The target is a PqqD family protein from Entotheonella: MKNETFILQPESRLCRSDRILTQQADDTMILLSIHSGQYYELNEVGHCVWELCDGTKRVDEMIAMVCATYEAPAEVIRADVMTLLQDLIEEKLLFLAEVP
The starting binder, a 64-residue minibinder, is: SSLQPYASSATRRHSIKKIRPDELSKEFAIRIIYILEQFIKRADDPEDLRRARKFLAEVKARLQ

Predicted structure:
Amino acid sequence: MKNETFILQPESRLCRSDRILTQQADDTMILLSIHSGQYYELNEVGHCVWELCDGTKRVDEMIAMVCATYEAPAEVIRADVMTLLQDLIEEKLLFLAEVP
Amino acid sequence: SSLQPYASSATRRHSIKKIRPDELSKEFAIRIIYILEQFIKRADDPEDLRRARKFLAEVKARLQ
């Protein structure tokens, strides 16, 4: 999986779209795009990352926070978080925040 | 320090799963109806309301 036209930078900040409805369900989170009508389910780690995307944290800060929460090698977490963030951007669930 | 177990994305379970309309379980549909009904009560953008009502009708029809 490669994102040939967009490369997410460590200093990037990401915002959740305000067009997404959410509901906690047991250990997952349900997302609904009000624009497309598409449904999504986030697992526990996906939910953790989603909550961090409030426009205030850099990607590298988010990765560090996930590393502080879960027991796994940092390189594994980094790769997984980068893939997830790129997937969320591709689905228009996240967008780049304005640079302060 | 009490770190939590980590589910690697190397498995077939991804951190995000796109749910197809034909994979909509009854339990999932009931939760979507709840989400849409709560949103309709508080939304004030006419386009948001139109779309939410459309999606609500579609989900309810699938339960019948």

Proteins of this family are best known for holding the leader peptides of precursor peptides. The site has three parts. The first is a target strand, Gly37 to Leu42, which the binder's segment 15–19 joins through backbone hydrogen bonds to Tyr39, Glu41 and the neighbouring Asn43. The second is a helical side with Asp80, Leu84 and Glu91, next to a loop carrying Tyr70 and Glu71. The third is a greasy sheet face with Leu21, Ile30 and Leu32, bordered by Ile34, where the binder's two helices rest.

Every structure and every binding effect described here is computed; none has been measured. Each trial edits the incumbent, the best design so far. If the variant ranks higher it becomes the incumbent with all its edits; otherwise all of them are dropped.

Trial 1 is S15R + H14L + L36E + A52I. In the binder, Ser15 pairs with target Asn43 through its backbone and rests on Leu84, Leu36 covers Leu32, and His14 and Ala52 only graze Asn43 and Ile34. Predicted affinity falls sharply, and the incumbent stays. The model offers no reliable placement for the variant, so there are no new contacts to read. One likely factor is L36E, which puts a charge beside greasy Leu32.

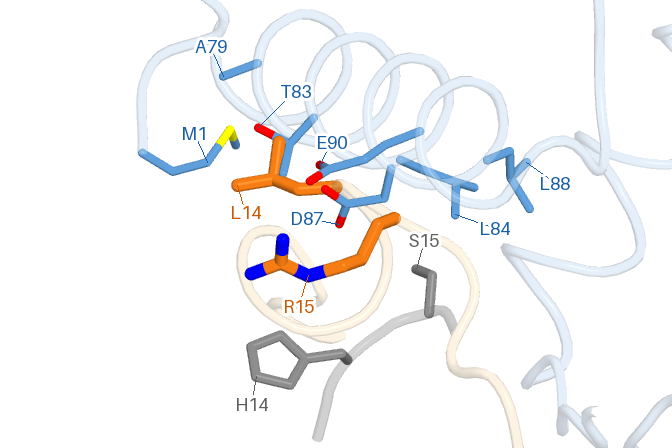
Close-up of S15R and H14L, with the variant laid onto the earlier design's pose, near target Leu84, Asp87 and Leu88; old side chains are gray, new ones orange and target residues blue. Dashes in these pictures mark polar contacts in a single prediction; the text follows the consensus of the predictions, so the two can differ.

Trial 2 is L36Q + F39L + A52S + V59I. Leu36 sits on Leu32, Phe39 covers Leu21 and Ile34, and Ala52 and Val59 lightly meet Ile34 and Tyr39. The variant is expected to be a much weaker binder, and its edits are dropped. Again its pose cannot be trusted. L36Q probably hurts by setting a polar group against Leu32, though four edits moved together.

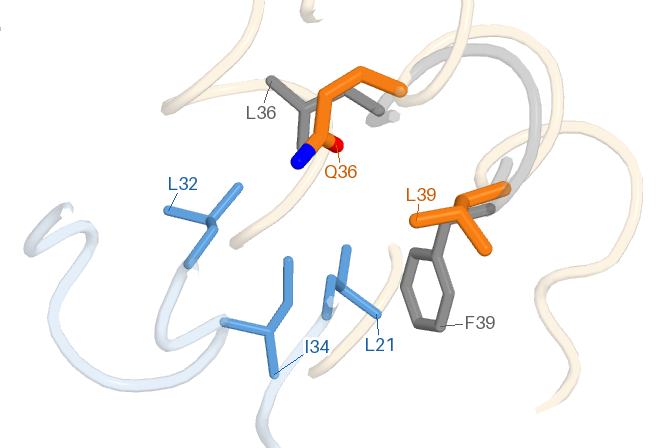
Close-up of F39L and L36Q, with the variant laid onto the earlier design's pose, near target Leu21, Leu32 and Ile34.

Trial 3 is K17L + I19R + L36M + F39M. Lys17 and Ile19 pair with Glu41 and Tyr39 through their backbones, and Ile19's side chain also lies on Tyr39 and Tyr40. Leu36 and Phe39 hold the sheet face as before. The predicted effect is strongly negative, so the incumbent is unchanged. No dependable pose emerges. I19R may be part of the cause, since it trades a greasy side chain for a charged one against two tyrosines.

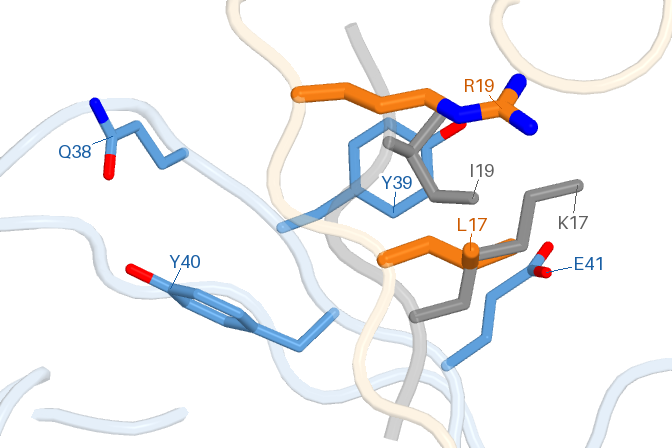
Close-up of I19R and K17L near target Gln38, Tyr39, Tyr40 and Glu41.

Trial 4 is L3S + I19G. Leu3 lies across Thr69, Tyr70 and Glu71 in the target's loop region; Ile19 is the strand residue just described. This pair ranks far lower than the incumbent and is not kept. Ser3 now meets only Glu71, and Gly19 keeps its backbone pairing with Tyr39 but loses the rest. Both edits shrink greasy side chains, which probably costs buried contact. The salt bridge from binder Arg31 to target Asp26 also disappears.

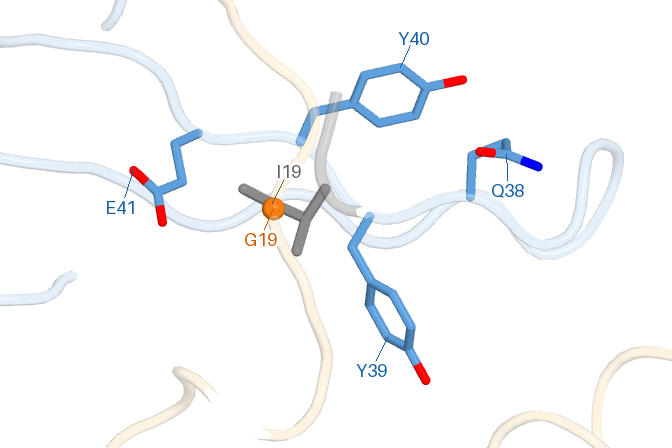
Close-up of I19G near target Gln38, Tyr39, Tyr40 and Glu41.

Trial 5 is L3S + L36F + F39L + A52D. The old residues cover the Tyr70 loop (Leu3), Leu32 (Leu36), and Leu21 with Ile34 (Phe39), while Ala52 grazes Ile34. The variant is a far poorer predicted binder, and the incumbent stands. The model does not settle on a pose. A52D plausibly contributes, because it brings a negative charge close to greasy Ile34.

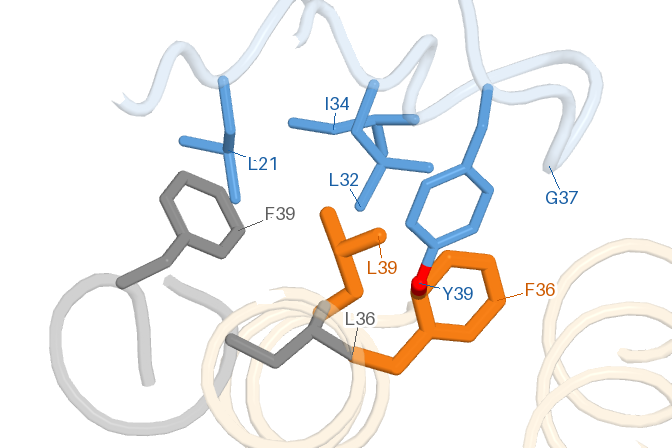
Close-up of L36F and F39L near target Leu21, Leu32, Ile34 and Tyr39.

Trial 6 is R31A + V59F. Arg31, on the first helix, lies on Ala25 and Ile30 and forms a salt bridge with Asp26; Val59, on the second, lightly meets Tyr39. Predicted affinity falls, and neither edit is carried forward. Ala31 touches only Gln23, while Phe59 gains a fuller contact with Tyr39. The likely loss is at position 31, where alanine has neither the length nor the charge to reach Asp26.

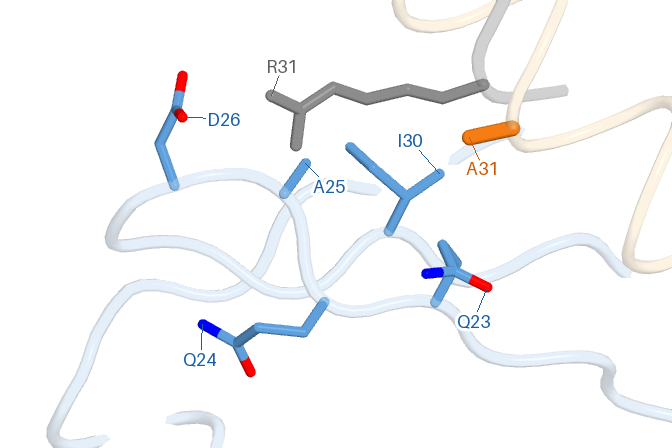
Close-up of R31A near target Gln23, Ala25, Asp26 and Ile30.

Trial 7 is I16T + K18M + I32R + R51Y. Ile16 covers Tyr40, Leu42 and Leu84; Lys18 lies on Gln38 and Tyr40 and bridges to Glu91; Ile32 rests on Tyr39; Arg51 hydrogen-bonds to His35. The set ranks much lower, leaving the incumbent in place. With no trustworthy pose, the reason is a guess: I16T offers a smaller, more polar side chain to a greasy patch.

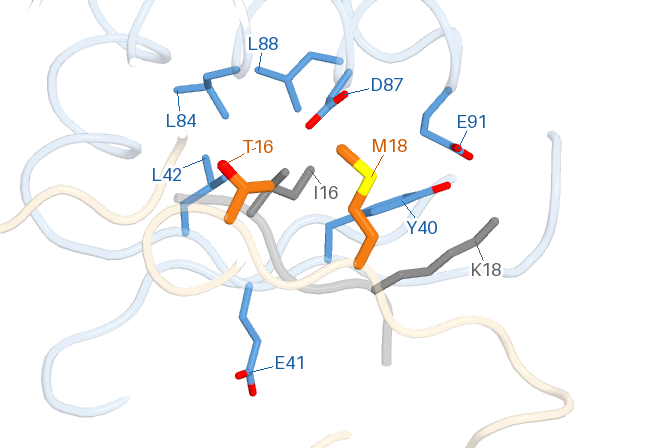
Close-up of I16T and K18M near target Tyr40, Leu42, Leu84 and Glu91.

Trial 8 is L3T + Y6M + S8A + I19T. Tyr6 is a hub, touching Val45, Tyr70, Ala72, Ile77 and Asp80 and hydrogen-bonding to Asp80. Leu3 and Ile19 do the jobs described earlier, and Ser8 has no steady contact. The variant is expected to be a weaker binder, and the incumbent remains. Thr3 and Met6 lose their target contacts, and Thr19 keeps only its backbone pairing. Binder Thr11 reaches Asp80 instead. Methionine lacks tyrosine's hydroxyl and ring, which may explain part of the drop.

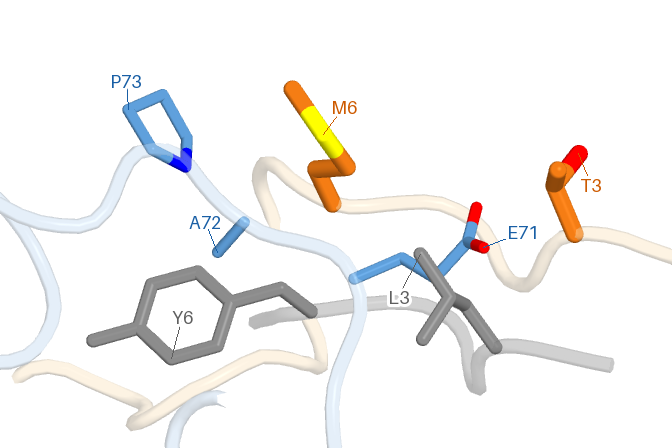
Close-up of Y6M and L3T, with the old binder laid onto the new pose, near target Glu71, Ala72 and Pro73.

Trial 9 is L3H + A52L. Leu3 covers Thr69, Tyr70 and Glu71, and Ala52 just reaches Ile34. The predicted effect is negative, and large, so both edits are dropped. His3 keeps only Glu71, and Leu52 makes no more than light contact with Leu21 and Ile34. Binder Phe28 also lets go of Ile30 and Tyr39. Histidine is more polar than leucine, a plausible handicap on this loop.

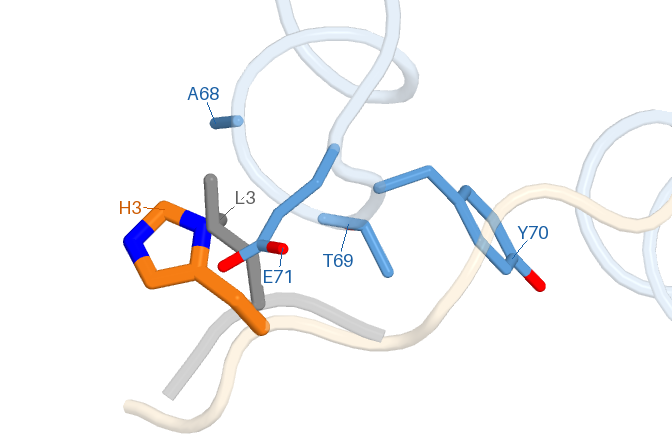
Close-up of L3H near target Ala68, Thr69, Tyr70 and Glu71.

Trial 10 is L3G + K17R + L36F + F39Y. Leu3 holds the Tyr70 loop, Lys17 pairs with Glu41 by backbone alone, and Leu36 and Phe39 cover the sheet face. The variant is a poorer predicted binder, and the incumbent holds. Yet Arg17 adds a salt bridge to Glu41, Phe36 adds Leu21, and Tyr39 of the binder keeps its predecessor's contacts. The visible loss is at position 3, where glycine has no side chain to cover the loop.

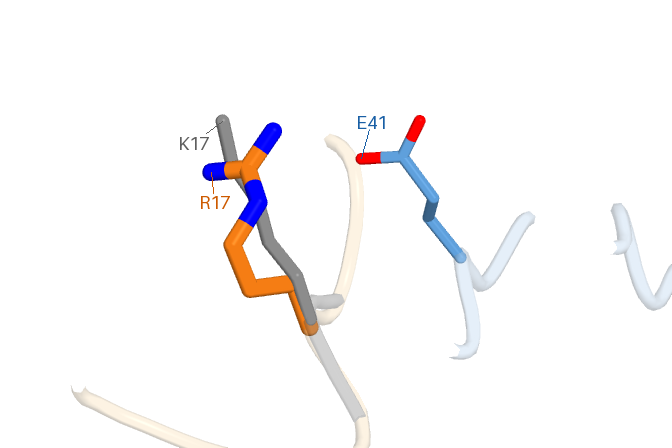
Close-up of K17R near target Glu41.

Trial 11 is P5F + S9Y + I19Y + F55H. Pro5 brushes Tyr70, Ser9 hydrogen-bonds to Asp80, Ile19 lies on Tyr39 and Tyr40, and Phe55 covers Ile34 and Gly37. Predicted affinity drops a long way, and nothing is kept. Tyr9 gains a broad contact around Tyr70 and Asp80, Tyr19 hydrogen-bonds to Glu41, and His55 to the backbone of Ile34. Meanwhile Leu3 and Gln4 lose contacts on the Tyr70 loop. This mixed ledger does not explain so large a fall.

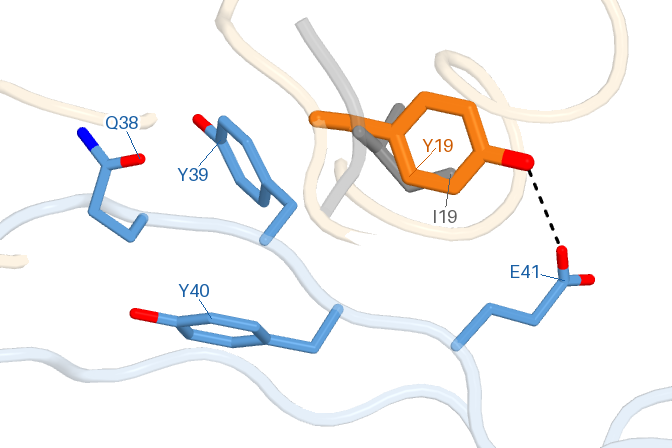
Close-up of I19Y near target Gln38, Tyr39, Tyr40 and Glu41.

Trial 12 is S9T + K18A + F39M + F55L. Ser9 bonds to Asp80, Lys18 bridges to Glu91, Phe39 covers Leu21 and Ile34, and Phe55 covers Ile34 and Gly37. The variant ranks far below the incumbent, which stays. Its pose is unreliable, so the contacts cannot say which edit matters.

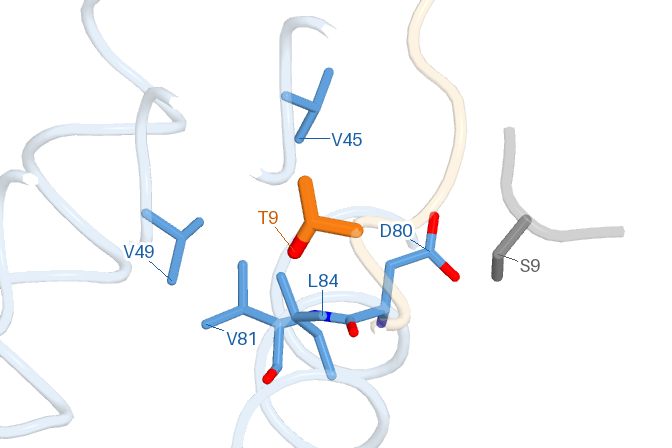
Close-up of S9T, with the variant laid onto the earlier design's pose, near target Val45, Asp80 and Leu84.

Trial 13 is Y6F + I16F + K18Q + R51M. Tyr6 is the Asp80 hub, Ile16 covers Tyr40, Leu42 and Leu84, Lys18 bridges to Glu91, and Arg51 bonds to His35. This is expected to be a much weaker binder, and the incumbent is retained. Phe16 spreads onto Asp87, Leu88, Glu91 and Leu93, but Phe6 loses the hydrogen bond to Asp80, Gln18 the salt bridge, and Met51 the bonds to His35. Losing tyrosine's hydroxyl at position 6 is one plausible cost.

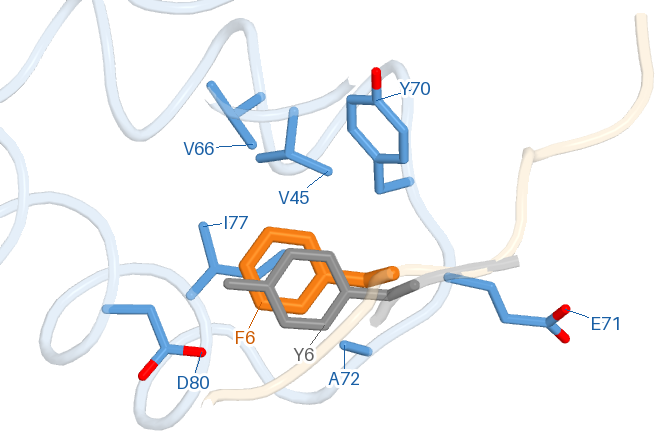
Close-up of Y6F near target Val45, Tyr70, Ile77 and Asp80.

Trial 14 is L3Y + I32Y + F39I + D48R. Leu3 covers the Tyr70 loop, Ile32 touches Tyr39, Phe39 covers Leu21 and Ile34, and Asp48 forms a salt bridge with Arg19. The predicted effect is heavily negative, and the edits are discarded. No firm pose is available. D48R likely hurts, since it replaces an attraction to Arg19 with a repulsion.

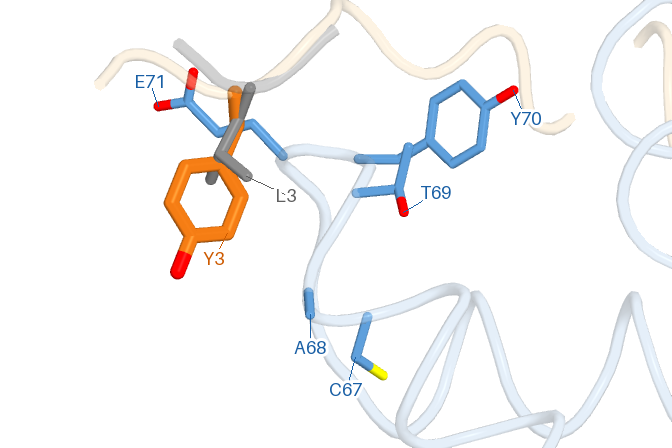
Close-up of L3Y near target Ala68, Thr69, Tyr70 and Glu71.

Trial 15 is Q4K + I16F. Gln4 pairs with Thr69 and Glu71 through its backbone and lies on Tyr70; Ile16 covers Tyr40, Leu42 and Leu84. Predicted affinity rises, and both edits enter the incumbent. Lys4 keeps the old contacts and adds a salt bridge to Glu44, while Phe16 again extends to Asp87, Leu88, Glu91 and Leu93. Opposite charge at 4 and a larger greasy surface at 16 both fit the gain, but the trial does not separate them.

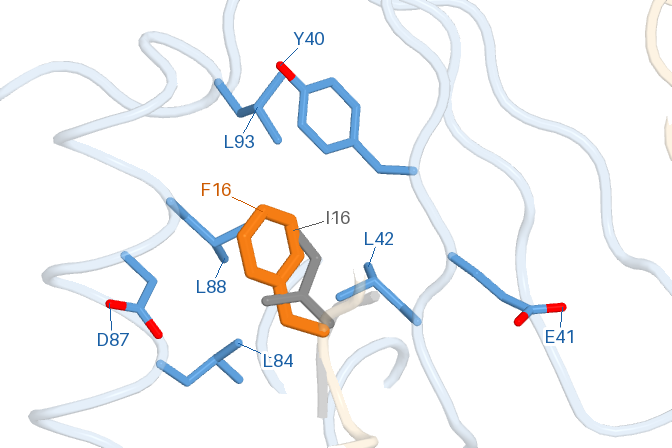
Close-up of I16F near target Tyr40, Leu42, Leu84 and Leu88.

Trial 16 is L3I + K18R + R31Q + L36A. Leu3 holds the Tyr70 loop, Lys18 bridges to Glu91, Arg31 bridges to Asp26, and Leu36 covers Leu32. The variant is a far poorer predicted binder, so the incumbent from trial 15 stays. Ile3 loses Thr69, Arg18 swaps Glu91 for a hydrogen bond to Gln38, Gln31 finds no steady partner, and Ala36 barely meets Ile34. Lost charge at 31 and lost bulk at 36 are likely contributors.

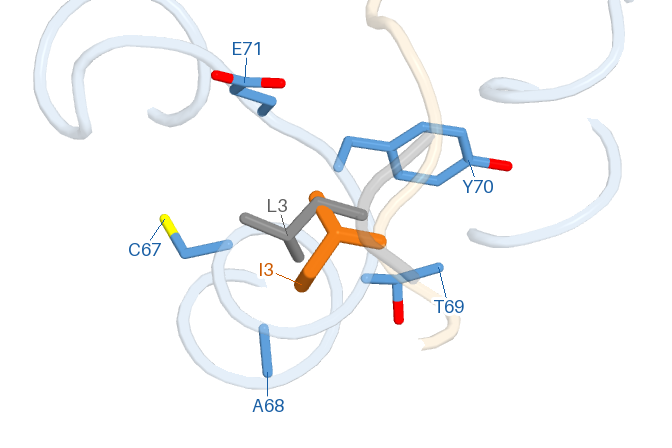
Close-up of L3I near target Ala68, Thr69, Tyr70 and Glu71.

Trial 17 is S15I + I19V + L24F + F55M. Ser15 pairs with Asn43, Ile19 with Tyr39, Leu24 lies on Tyr39, and Phe55 covers Ile34, Ser36 and Gly37. This set ranks higher, and all four edits are carried forward. Ile15 keeps its pairing and now covers Asp80 and Leu84, Val19 and Phe24 hold their places on Tyr39, and Met55 reaches Leu32 and Tyr39. The added greasy contact at 15 and 55 probably helps, though the shares are unknown.

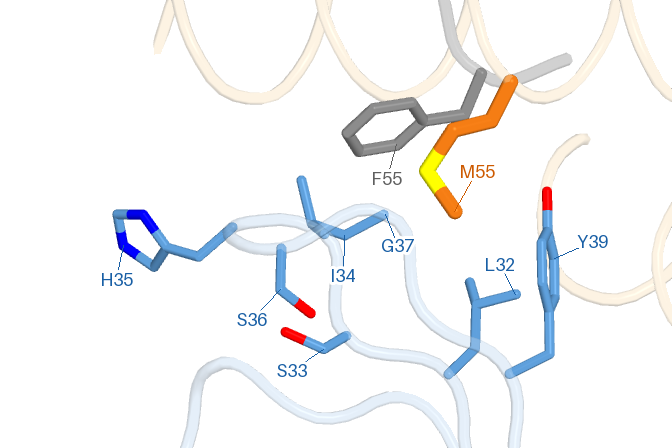
Close-up of F55M near target Leu32, Ile34, Gly37 and Tyr39.

Trial 18 is R12W + I15S + K18V + M55V. Arg12 has no steady contact; Ile15 covers Asp80 and Leu84, Lys18 bridges to Glu91, and Met55 spans Leu32, Ile34, Gly37 and Tyr39. Predicted affinity falls steeply, and the incumbent from trial 17 remains. Trp12, Ser15 and Val18 hold nothing steadily, and Val55 keeps only Leu32. Smaller side chains at 15 and 55 give up greasy contact, a reasonable part of the cause.

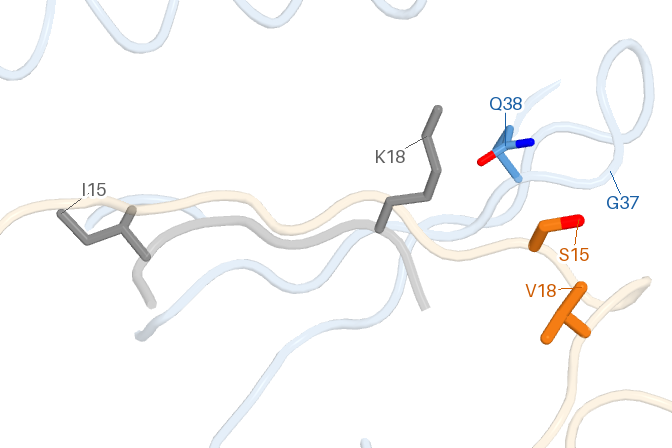
Close-up of I15S and K18V, with the old binder laid onto the new pose, near target Gly37 and Gln38.

Trial 19 is A7H + K17R + K18P + R51M. Ala7 has no steady contact, Lys17 pairs with Glu41 by backbone, Lys18 bridges to Glu91, and Arg51 bonds to His35 and lies on Ile34. The variant is a better predicted binder and becomes the incumbent. Arg17 adds a salt bridge to Glu41 and Met51 covers Ile34, Ser36 and Gly37, whereas His7 stays idle and Pro18 only skims Tyr39 and Tyr40. The new charge pair at 17 may help offset the lost bonds at 18 and 51.

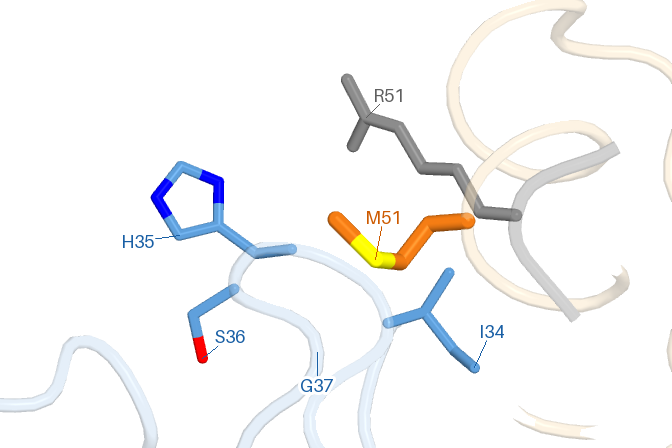
Close-up of R51M near target Ile34, His35, Ser36 and Gly37.

The variant from trial 19 is the best design overall, and is predicted to bind far more strongly than the start: SSLKPYHSSATRRHIFRPVRPDEFSKEFAIRIIYILEQFIKRADDPEDLRMARKMLAEVKARLQ

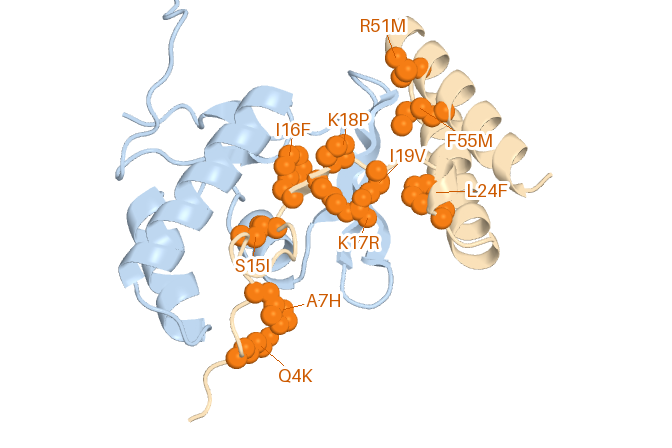
The whole final complex, with the target pale blue, the binder pale orange, and side chains that differ from the start as orange spheres.

What do the predictions favor against this target? Along the strand, they favor keeping the backbone pairing of binder residues 15, 17 and 19 with Asn43, Glu41 and Tyr39. Position 15 suits a greasy side chain over Leu84, and 16 a large one: phenylalanine appears in a winning set and a losing one, threonine only in a losing one. Position 17 can use arginine to pair with Glu41, again with one win and one loss. At 19, valine or isoleucine fits, while arginine, glycine, threonine and tyrosine appear only in losing sets.

On the helical side and its loop, tyrosine at 6 is worth keeping for its ring and its bond to Asp80. Leucine at 3 outlasts serine, threonine, histidine, glycine, tyrosine and isoleucine, though never in a test of its own. Lysine at 4 suits the acidic surroundings, but its salt bridge to Glu44 is absent from the final model, so that reason is tentative.

On the sheet face, leucine at 36 and phenylalanine at 39 survive every trial, and methionine at 51 and 55 covers the Ile34 region in the final design. Arginine at 31 also stays; in the final model it bonds to the backbone of Gln24 rather than to Asp26. Asp48 should stay acidic to face Arg19. What to avoid is charge against Leu32 or Ile34, shrunken side chains over greasy patches, and positive charge near Arg19. Because every trial combined edits, these remain leanings, not isolated effects.